Researcher: The target is a TIGR03067 domain-containing protein from Verrucomicrobiota.

Target sequence: MSASPNGTGPIDGIWELVRAELDGEVAPELLALKTEMELSAGAYVVRFDGVVESRGTFTQDGGPEENTLILRGTEGPNAGQVIPCIYQYVGDRLRVCYGLDGVAPTGFVTPAGADQYLASYRRMTLQE

Starting nanobody, numbered sequentially along the chain: EVQLVESGGGLVQAGGSLRLSCVASGITLNSPLLAWYRQPPGNERDWVATIFFENTGYADSVKGRFTVSRDNAKNTLYLQMNSLEPEDTATYYCWDHRRNIWGQGTLVTVSS

The predicted pose of the binder on its target:
């Protein structure tokens, strides 16, 4: 299964980070970065305070009932990494649990020492 | 024992530079999230800079002047501080998110 080539997938959009969790604890230092994630037509862009930090591609492996997401970094600090994720979206909210050590998360939890990162986003509304 | 020890502070004139070090002992400094904070005299502790895996970010007041980095081989987190201003006077602390520990702090005094 592939995302639509013209960027009309249900998670396409610009997403503002509103909660971050690592090692079972909230991480306000990550909110301080003013992180945005843009998903569009199988590409992702991460910005800190409006400045591009990293880019790559994403795929949504499995069927439409499978909530998996695989990020493949092409530019920036994550270039060459394959990051398996699980995700869930409802309306204007998206949460993504990233397996930053390359191991797919099995739930929206961040056990201490597991290098799983749980990010909660709100869809940004583009004016015009 | 498990601890973080900051060093490199001191007295410097405005416009000068300092490099702070935070050395971990009794642990490997492998936390995915590390940060520098500072506490000006008589004030609350303020966020200065974050390193998240290989990604870095900074408070507006230090952006363009300070650089955070780490050297895993030396078990050390660094803060390079350039173009120092009197408002940068503070005790600087490193923070390890995974282990929930602070260093003891190193005092930086910037004179005009």
């Amino acid at each position: 299964m592939s995302a639509s080539p013209n960027g009309t997938g249900p998670i396409d959009g610009i997403w503002e980070l509103v909660r971050a969790e690592l090692d079972g604890e909230v991480a306000p230092e990550l909110l301080a970065l003013k992180t945005e994630m843009e998903l569009s037509a199988g590409a992702y862009v991460v910005r800190f305070d409006g400045v591009v930090e990293s880019r790559g591609t994403f795929t949504q492996d499995g069927g439409p009932e499978e909530n998996t997401l695989i990020l493949r970094g092409t530019e920036g600090p994550n270039a060459g990494q394959v990051i398996p994720c699980i995700y869930q979206y409802v309306g204007d909210r998206l949460r993504v649990c990233y397996g930053l050590d390359g191991v797919a998360p099995t739930g929206f939890v961040t056990p201490a020492g597991a290098d799983q990162y749980l990010a909660s986003y709100r869809r940004m509304t583009l004016q015009e | 024992e498990v601890q973080l020890v900051e060093s490199g502070g001191g007295l410097v004139q405005a416009g000068g530079s300092l490099r702070l070090s935070c050395v971990a002992s009794g642990i490997t400094l492998n936390s995915p999230l590390l940060a520098w904070y500072r506490q000006p005299p008589g004030n609350e502790r303020d966020w200065v800079a974050t390193i998240f895996f290989e990604n870095t970010g900074y408070a507006d007041s230090v952006k363009g002047r300070f650089t955070v980095s780490r050297d895993n081989a030396k078990n050390t987190l660094y803060l390079q501080m350039n173009s120092l201003e009197p408002e940068d006077t503070a005790t600087y602390y490193c923070w390890d998110h995974r282990r929930n520990i602070w260093g003891q702090g190193t005092l930086v005094t910037v004179s005009s």

Modeller: All structures and outcomes here are computed predictions, with no experimental test behind them.

Researcher: What does Asn55Lys in the binder's CDR2 do?

Modeller: The modelled interaction gets much weaker. Asn55 lies against the target's Phe48, Glu53 and Pro77. Lysine keeps those neighbours and adds a salt bridge and a backbone hydrogen bond to Glu53, so the contacts don't explain the loss.

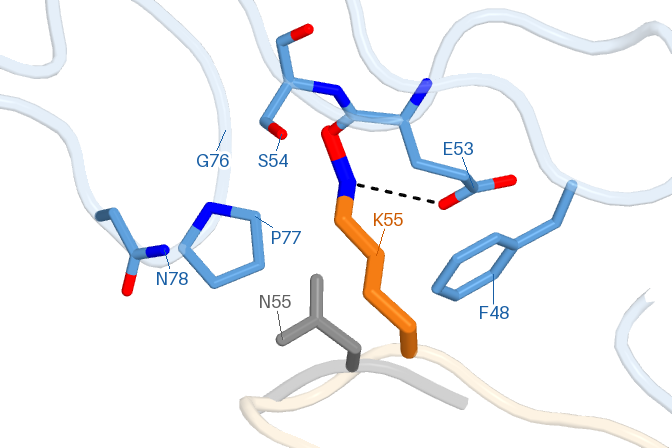
Asn55Lys near the target's Phe48, Glu53 and Pro77, with the old side chain gray, the new one orange and target residues blue. These views use one predicted model apiece and draw its polar contacts as dashes; the description keeps to bonds found in a majority of the models.

Researcher: And Pro32Ser, in CDR1?

Modeller: It ranks about the same, so the starting design remains the incumbent. Proline only grazes the target's Asp115, whereas serine hydrogen-bonds to it. Other contacts come and go, with no net benefit.

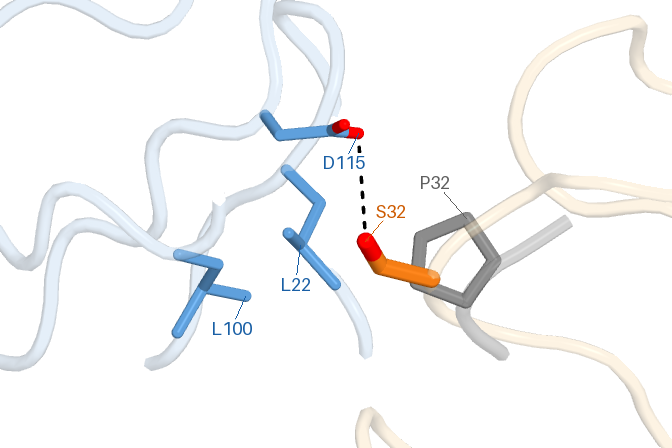
Pro32Ser with the target's Leu22, Leu100 and Asp115.

Researcher: How about Arg98Lys in CDR3?

Modeller: That mutant is a far poorer predicted binder. Arg98 touches the target's Gly113 and forms salt bridges with Asp23 and Asp115. Lysine preserves the charge but cannot be placed reliably, which suggests that arginine's broad guanidinium group is needed to span the aspartates.

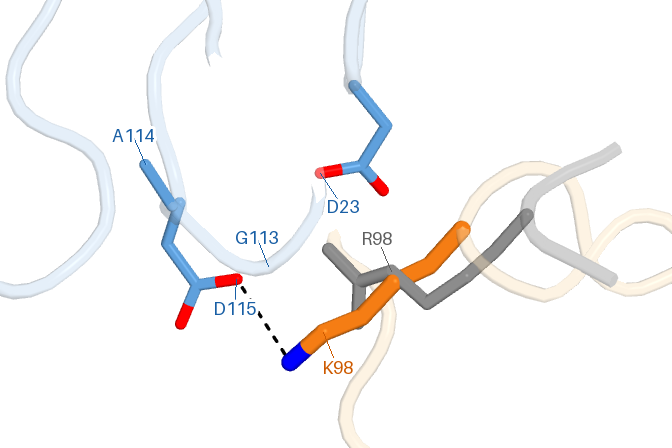
Arg98Lys with the target's Asp23, Gly113 and Asp115.

Researcher: What happens with Phe52Leu in CDR2?

Modeller: It ranks far worse. Phe52 rests on a hydrophobic patch formed by the target's Leu22, Leu30, Leu100 and Tyr117. The leucine mutant's position is uncertain; presumably leucine cannot match the fit of the flat ring.

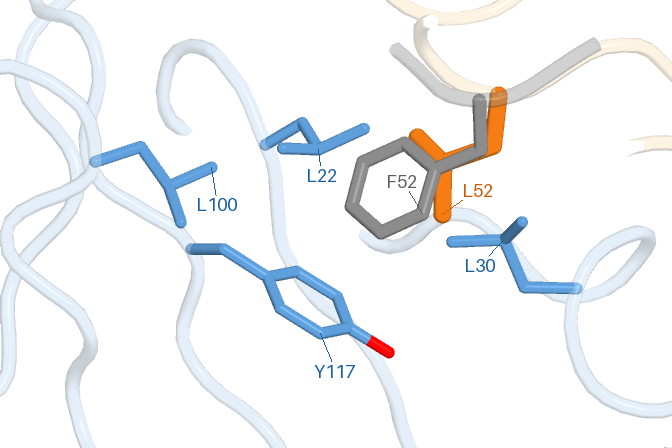
Phe52Leu with the target's Leu22, Leu30, Leu100 and Tyr117.

Researcher: What does Asn55Thr give?

Modeller: A weaker modelled interaction. Threonine still meets the target's Phe48 and Glu53 but loses Pro77. Branching so near the backbone may be awkward in this loop.

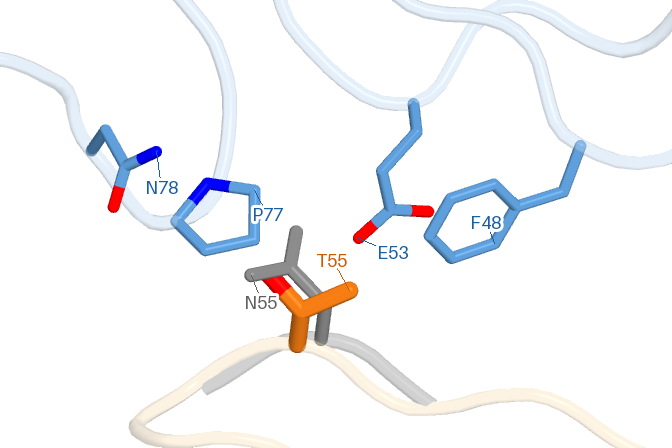
Asn55Thr with the target's Phe48, Glu53 and Pro77.

Researcher: And His97Met in CDR3?

Modeller: The mutant ranks much worse. His97 hydrogen-bonds to the backbone of the target's Leu22 and sits against Leu22, Glu25 and Ala27. Methionine yields no dependable arrangement, perhaps because its side chain cannot donate a hydrogen bond.

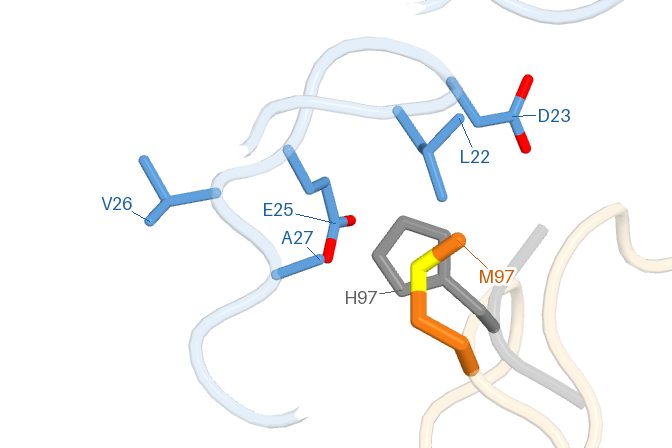
His97Met with the target's Leu22, Glu25 and Ala27.

Researcher: What about His97Arg?

Modeller: It is a better predicted binder and becomes the incumbent. Arginine keeps contact with the target's Leu22 and Ala27, trades the hydrogen bond to Leu22 for one to the Val26 backbone, and forms a salt bridge with Glu29. The binder's Tyr37 lets go of Glu29, while its Thr56 and Arg98 gain hydrogen bonds to the target's Glu53 and Ala114, respectively. A long, positive hydrogen-bond donor seems to suit this acidic stretch.

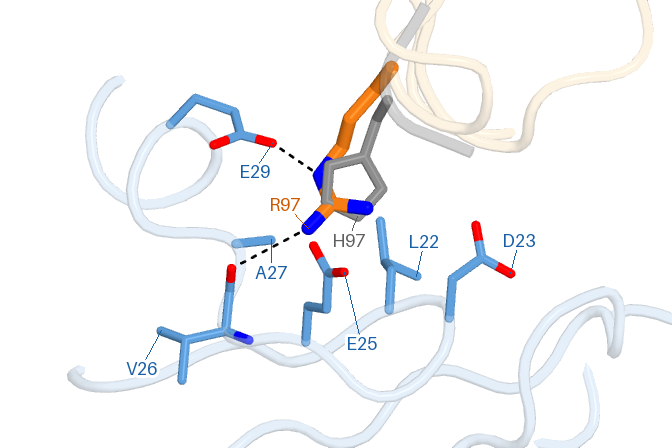
His97Arg with the target's Leu22, Val26, Ala27 and Glu29.

Researcher: With Arg97 carried forward, what does Glu54Asp in CDR2 do?

Modeller: The ranking hardly moves, and the replacement is not kept. Glu54 leans on the target's Pro77, while the shorter aspartate only brushes Pro77 and Glu53. The binder's Asn55 picks up contact with Pro77, which may compensate.

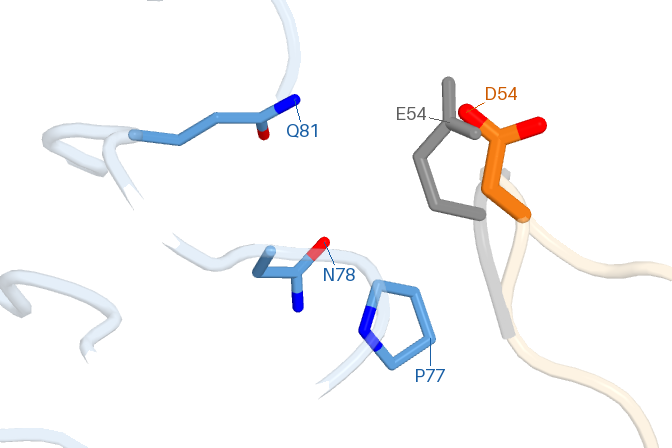
Glu54Asp with the target's Pro77, Asn78 and Gln81.

Researcher: How does Arg98Asn fare?

Modeller: The modelled interaction gets far weaker. In the incumbent, Arg98 bridges the target's Asp23 and Asp115 and bonds to the Ala114 backbone. The mutant has no trustworthy placement; asparagine is polar, but probably too short and lacking the charge for that role.

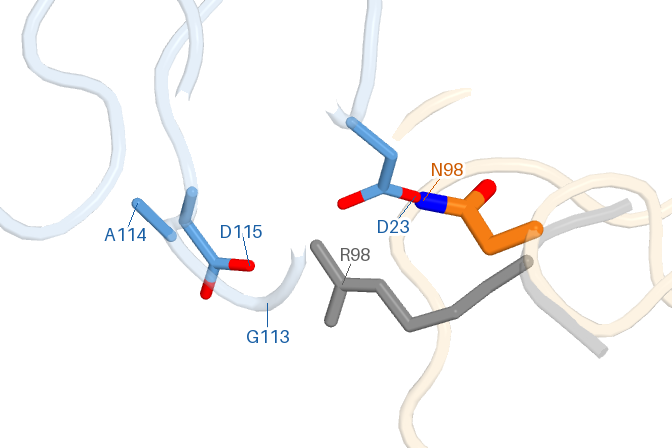
Arg98Asn laid onto the earlier design's pose, with the target's Asp23, Ala114 and Asp115.

Researcher: And Arg98Ile?

Modeller: It ranks far worse, and how it would sit is unclear. Isoleucine's hydrocarbon side chain can supply neither arginine's salt bridges to the target's aspartates nor its hydrogen bond to Ala114.

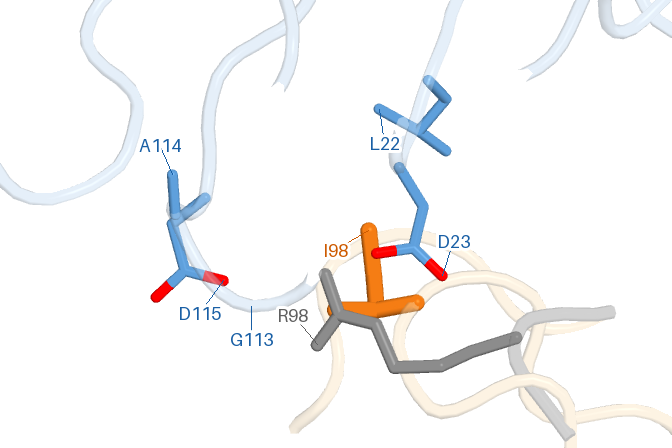
Arg98Ile with the target's Asp23, Ala114 and Asp115.

Researcher: What comes of Asn55Gly?

Modeller: The modelled interaction gets stronger, making this the incumbent. Glycine gives up most of asparagine's contact with the target's Phe48 and Glu53, but the surrounding loop shifts. The binder's Thr50 and Phe52 now meet the target's Leu33, and the backbone of binder Phe53 hydrogen-bonds to the target's Asn78. Some contacts go, including binder Phe52 with target Leu22. Since lysine and threonine both ranked below asparagine, I infer that room or backbone freedom matters more here than side-chain contacts.

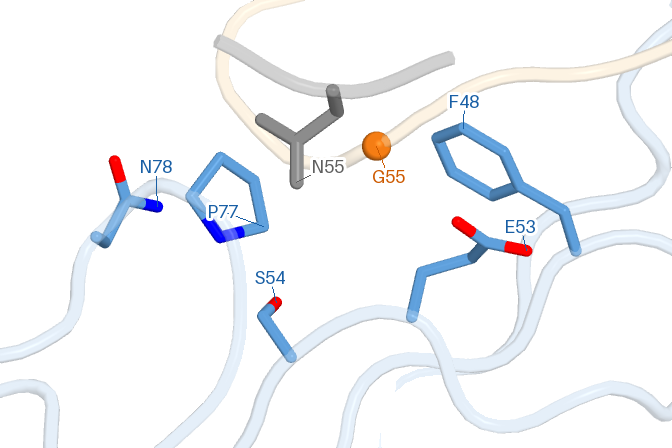
Asn55Gly with the target's Phe48, Glu53, Pro77 and Asn78.

Researcher: On the design with Gly55 and Arg97, what does Phe52Pro do?

Modeller: It makes a much poorer predicted binder. Phe52 now lies against the target's Leu30, Leu33 and Tyr117. Proline keeps the leucines and touches Phe48 but loses Tyr117, and the binder's Thr50 parts from the target's Leu33. The small ring probably underfills the patch and may constrain the loop.

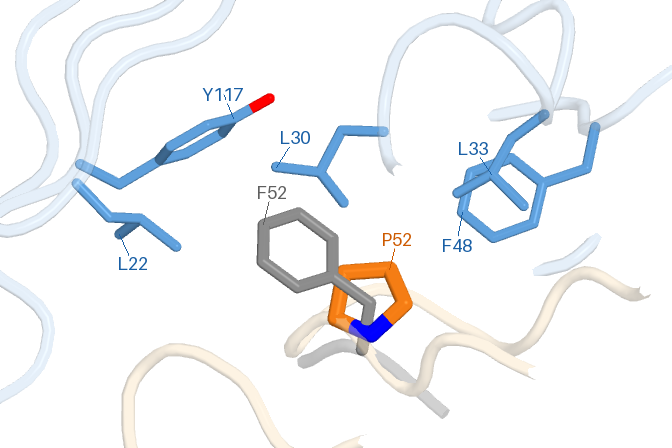
Phe52Pro with the target's Leu30, Leu33, Phe48 and Tyr117.

Researcher: What about Arg98Phe?

Modeller: That one ranks much worse, with no settled position on the target. Phenylalanine offers bulk but nothing to pair with the target's Asp23 and Asp115, which is probably what arginine is there for.

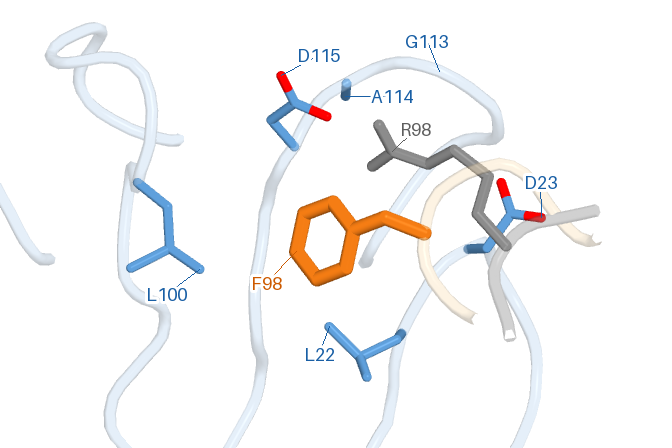
Arg98Phe with the target's Asp23, Ala114 and Asp115.

Researcher: And Phe52Trp?

Modeller: The modelled interaction weakens greatly. Tryptophan retains the target's Leu30, Leu33 and Tyr117 and adds Leu22. Yet the binder loses Phe53's hydrogen bond to Asn78, Arg97's salt bridge to Glu25 and Arg98's close packing against Asp23. The larger ring may nudge both loops out of place. With leucine and proline also ranking far worse, the site appears sized for phenylalanine.

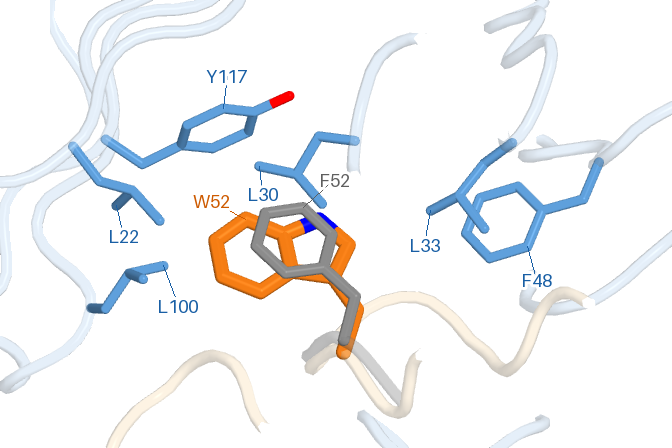
Phe52Trp with the target's Leu22, Leu30, Leu33 and Tyr117.

Researcher: How does Pro32Trp compare?

Modeller: It ranks about level with the incumbent, which stays. Proline touches the target's Leu100; tryptophan also reaches Leu22, Asp115 and Tyr117, hydrogen-bonding to Asp115. Meanwhile, the binder's Arg97 loses its hydrogen bond to Leu22 and its contact with Ala27, so gains and losses may cancel.

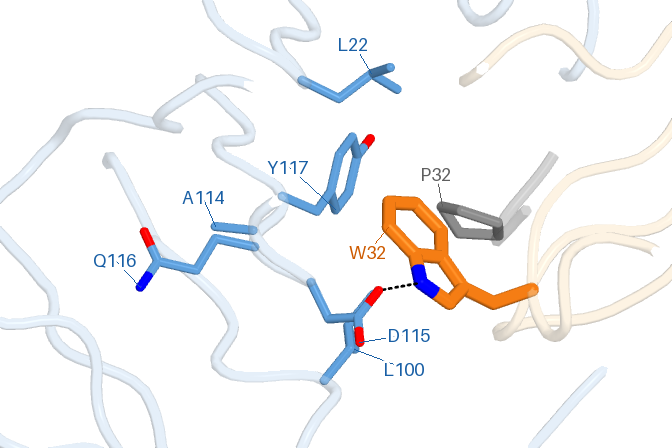
Pro32Trp with the target's Leu22, Leu100, Asp115 and Tyr117.

Researcher: What does the reversion Arg97His do alongside Gly55?

Modeller: It gives a poorer predicted binder. In the incumbent, Arg97 forms salt bridges with the target's Glu25 and Glu29 and hydrogen-bonds to the backbones of Leu22 and Val26. Histidine is left simply resting against Leu22, which supports the idea that arginine's reach and charge count with either residue at binder position 55.

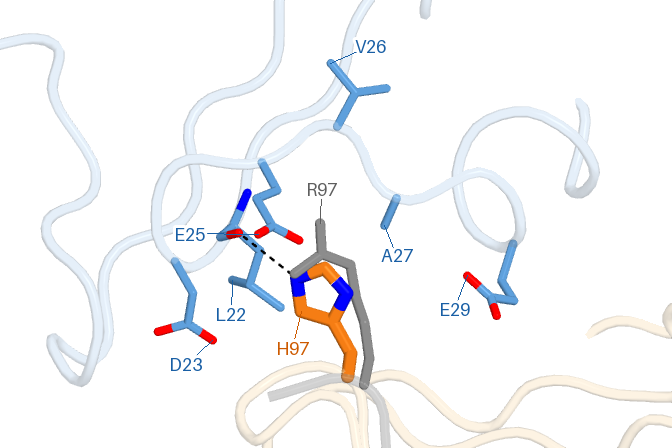
Arg97His with the target's Leu22, Glu25, Val26 and Glu29.

Researcher: And Gly57Glu in CDR2?

Modeller: It ranks far worse. Gly57 only skims the target's Leu33 and Phe48. Glutamate presses against that leucine and brings negative charge near the target's Glu53, while the binder's framework Trp47 loses contact with the target's Ala32 and Leu33. Repulsion and crowding could both contribute.

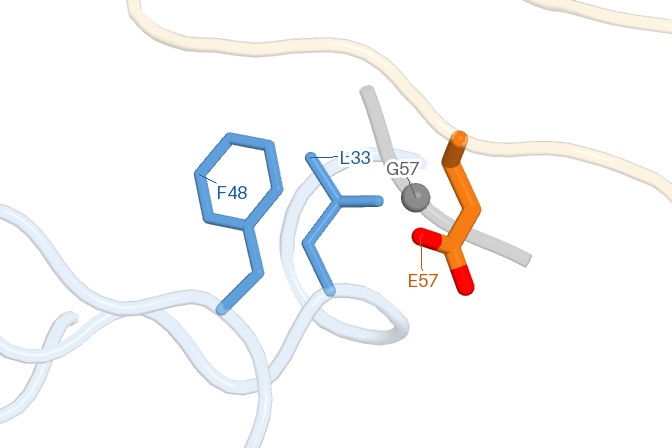
Gly57Glu with the target's Leu33 and Phe48.

Researcher: Which design is best overall?

Modeller: The one carrying Asn55Gly + His97Arg. It ranks far better than the start, and its interface is predicted with confidence.

Final sequence: EVQLVESGGGLVQAGGSLRLSCVASGITLNSPLLAWYRQPPGNERDWVATIFFEGTGYADSVKGRFTVSRDNAKNTLYLQMNSLEPEDTATYYCWDRRRNIWGQGTLVTVSS

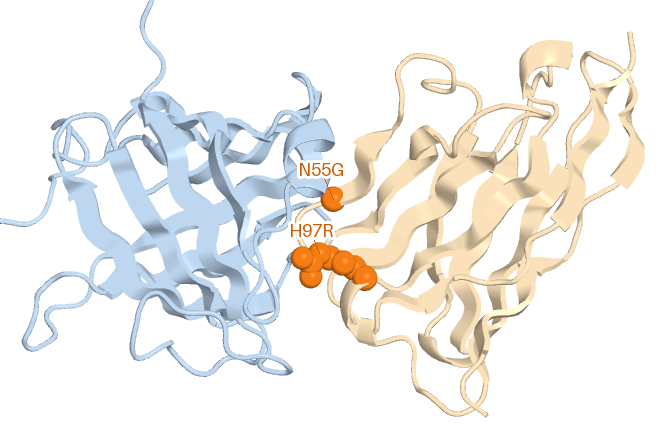
The whole final complex, with the target pale blue, the binder pale orange and side chains that differ from the start as orange spheres.

Researcher: What does this target want from a binder?

Modeller: The predictions favor a pair of CDR3 arginines facing its acidic loops: Arg97 for the target's Glu25, Glu29 and nearby backbone, and Arg98 for Asp23 and Asp115. Even lysine falls far short at 98.

They also favor a well-fitted hydrophobic centre, with binder Phe52 against the target's Leu30, Leu33 and Tyr117. The binder's Leu33, Trp47 and Phe53 add hydrophobic contacts, though none was varied. Glycine is preferred at binder position 55, apparently letting CDR2 settle, while position 32 tolerates serine or tryptophan and position 54 aspartate, without gain.

The predictions argue against replacing either arginine, resizing Phe52, putting lysine or threonine at 55, or placing glutamate at 57 near the target's Glu53. Added contacts at a single residue are a poor guide, since the rest of the interface can pay for them.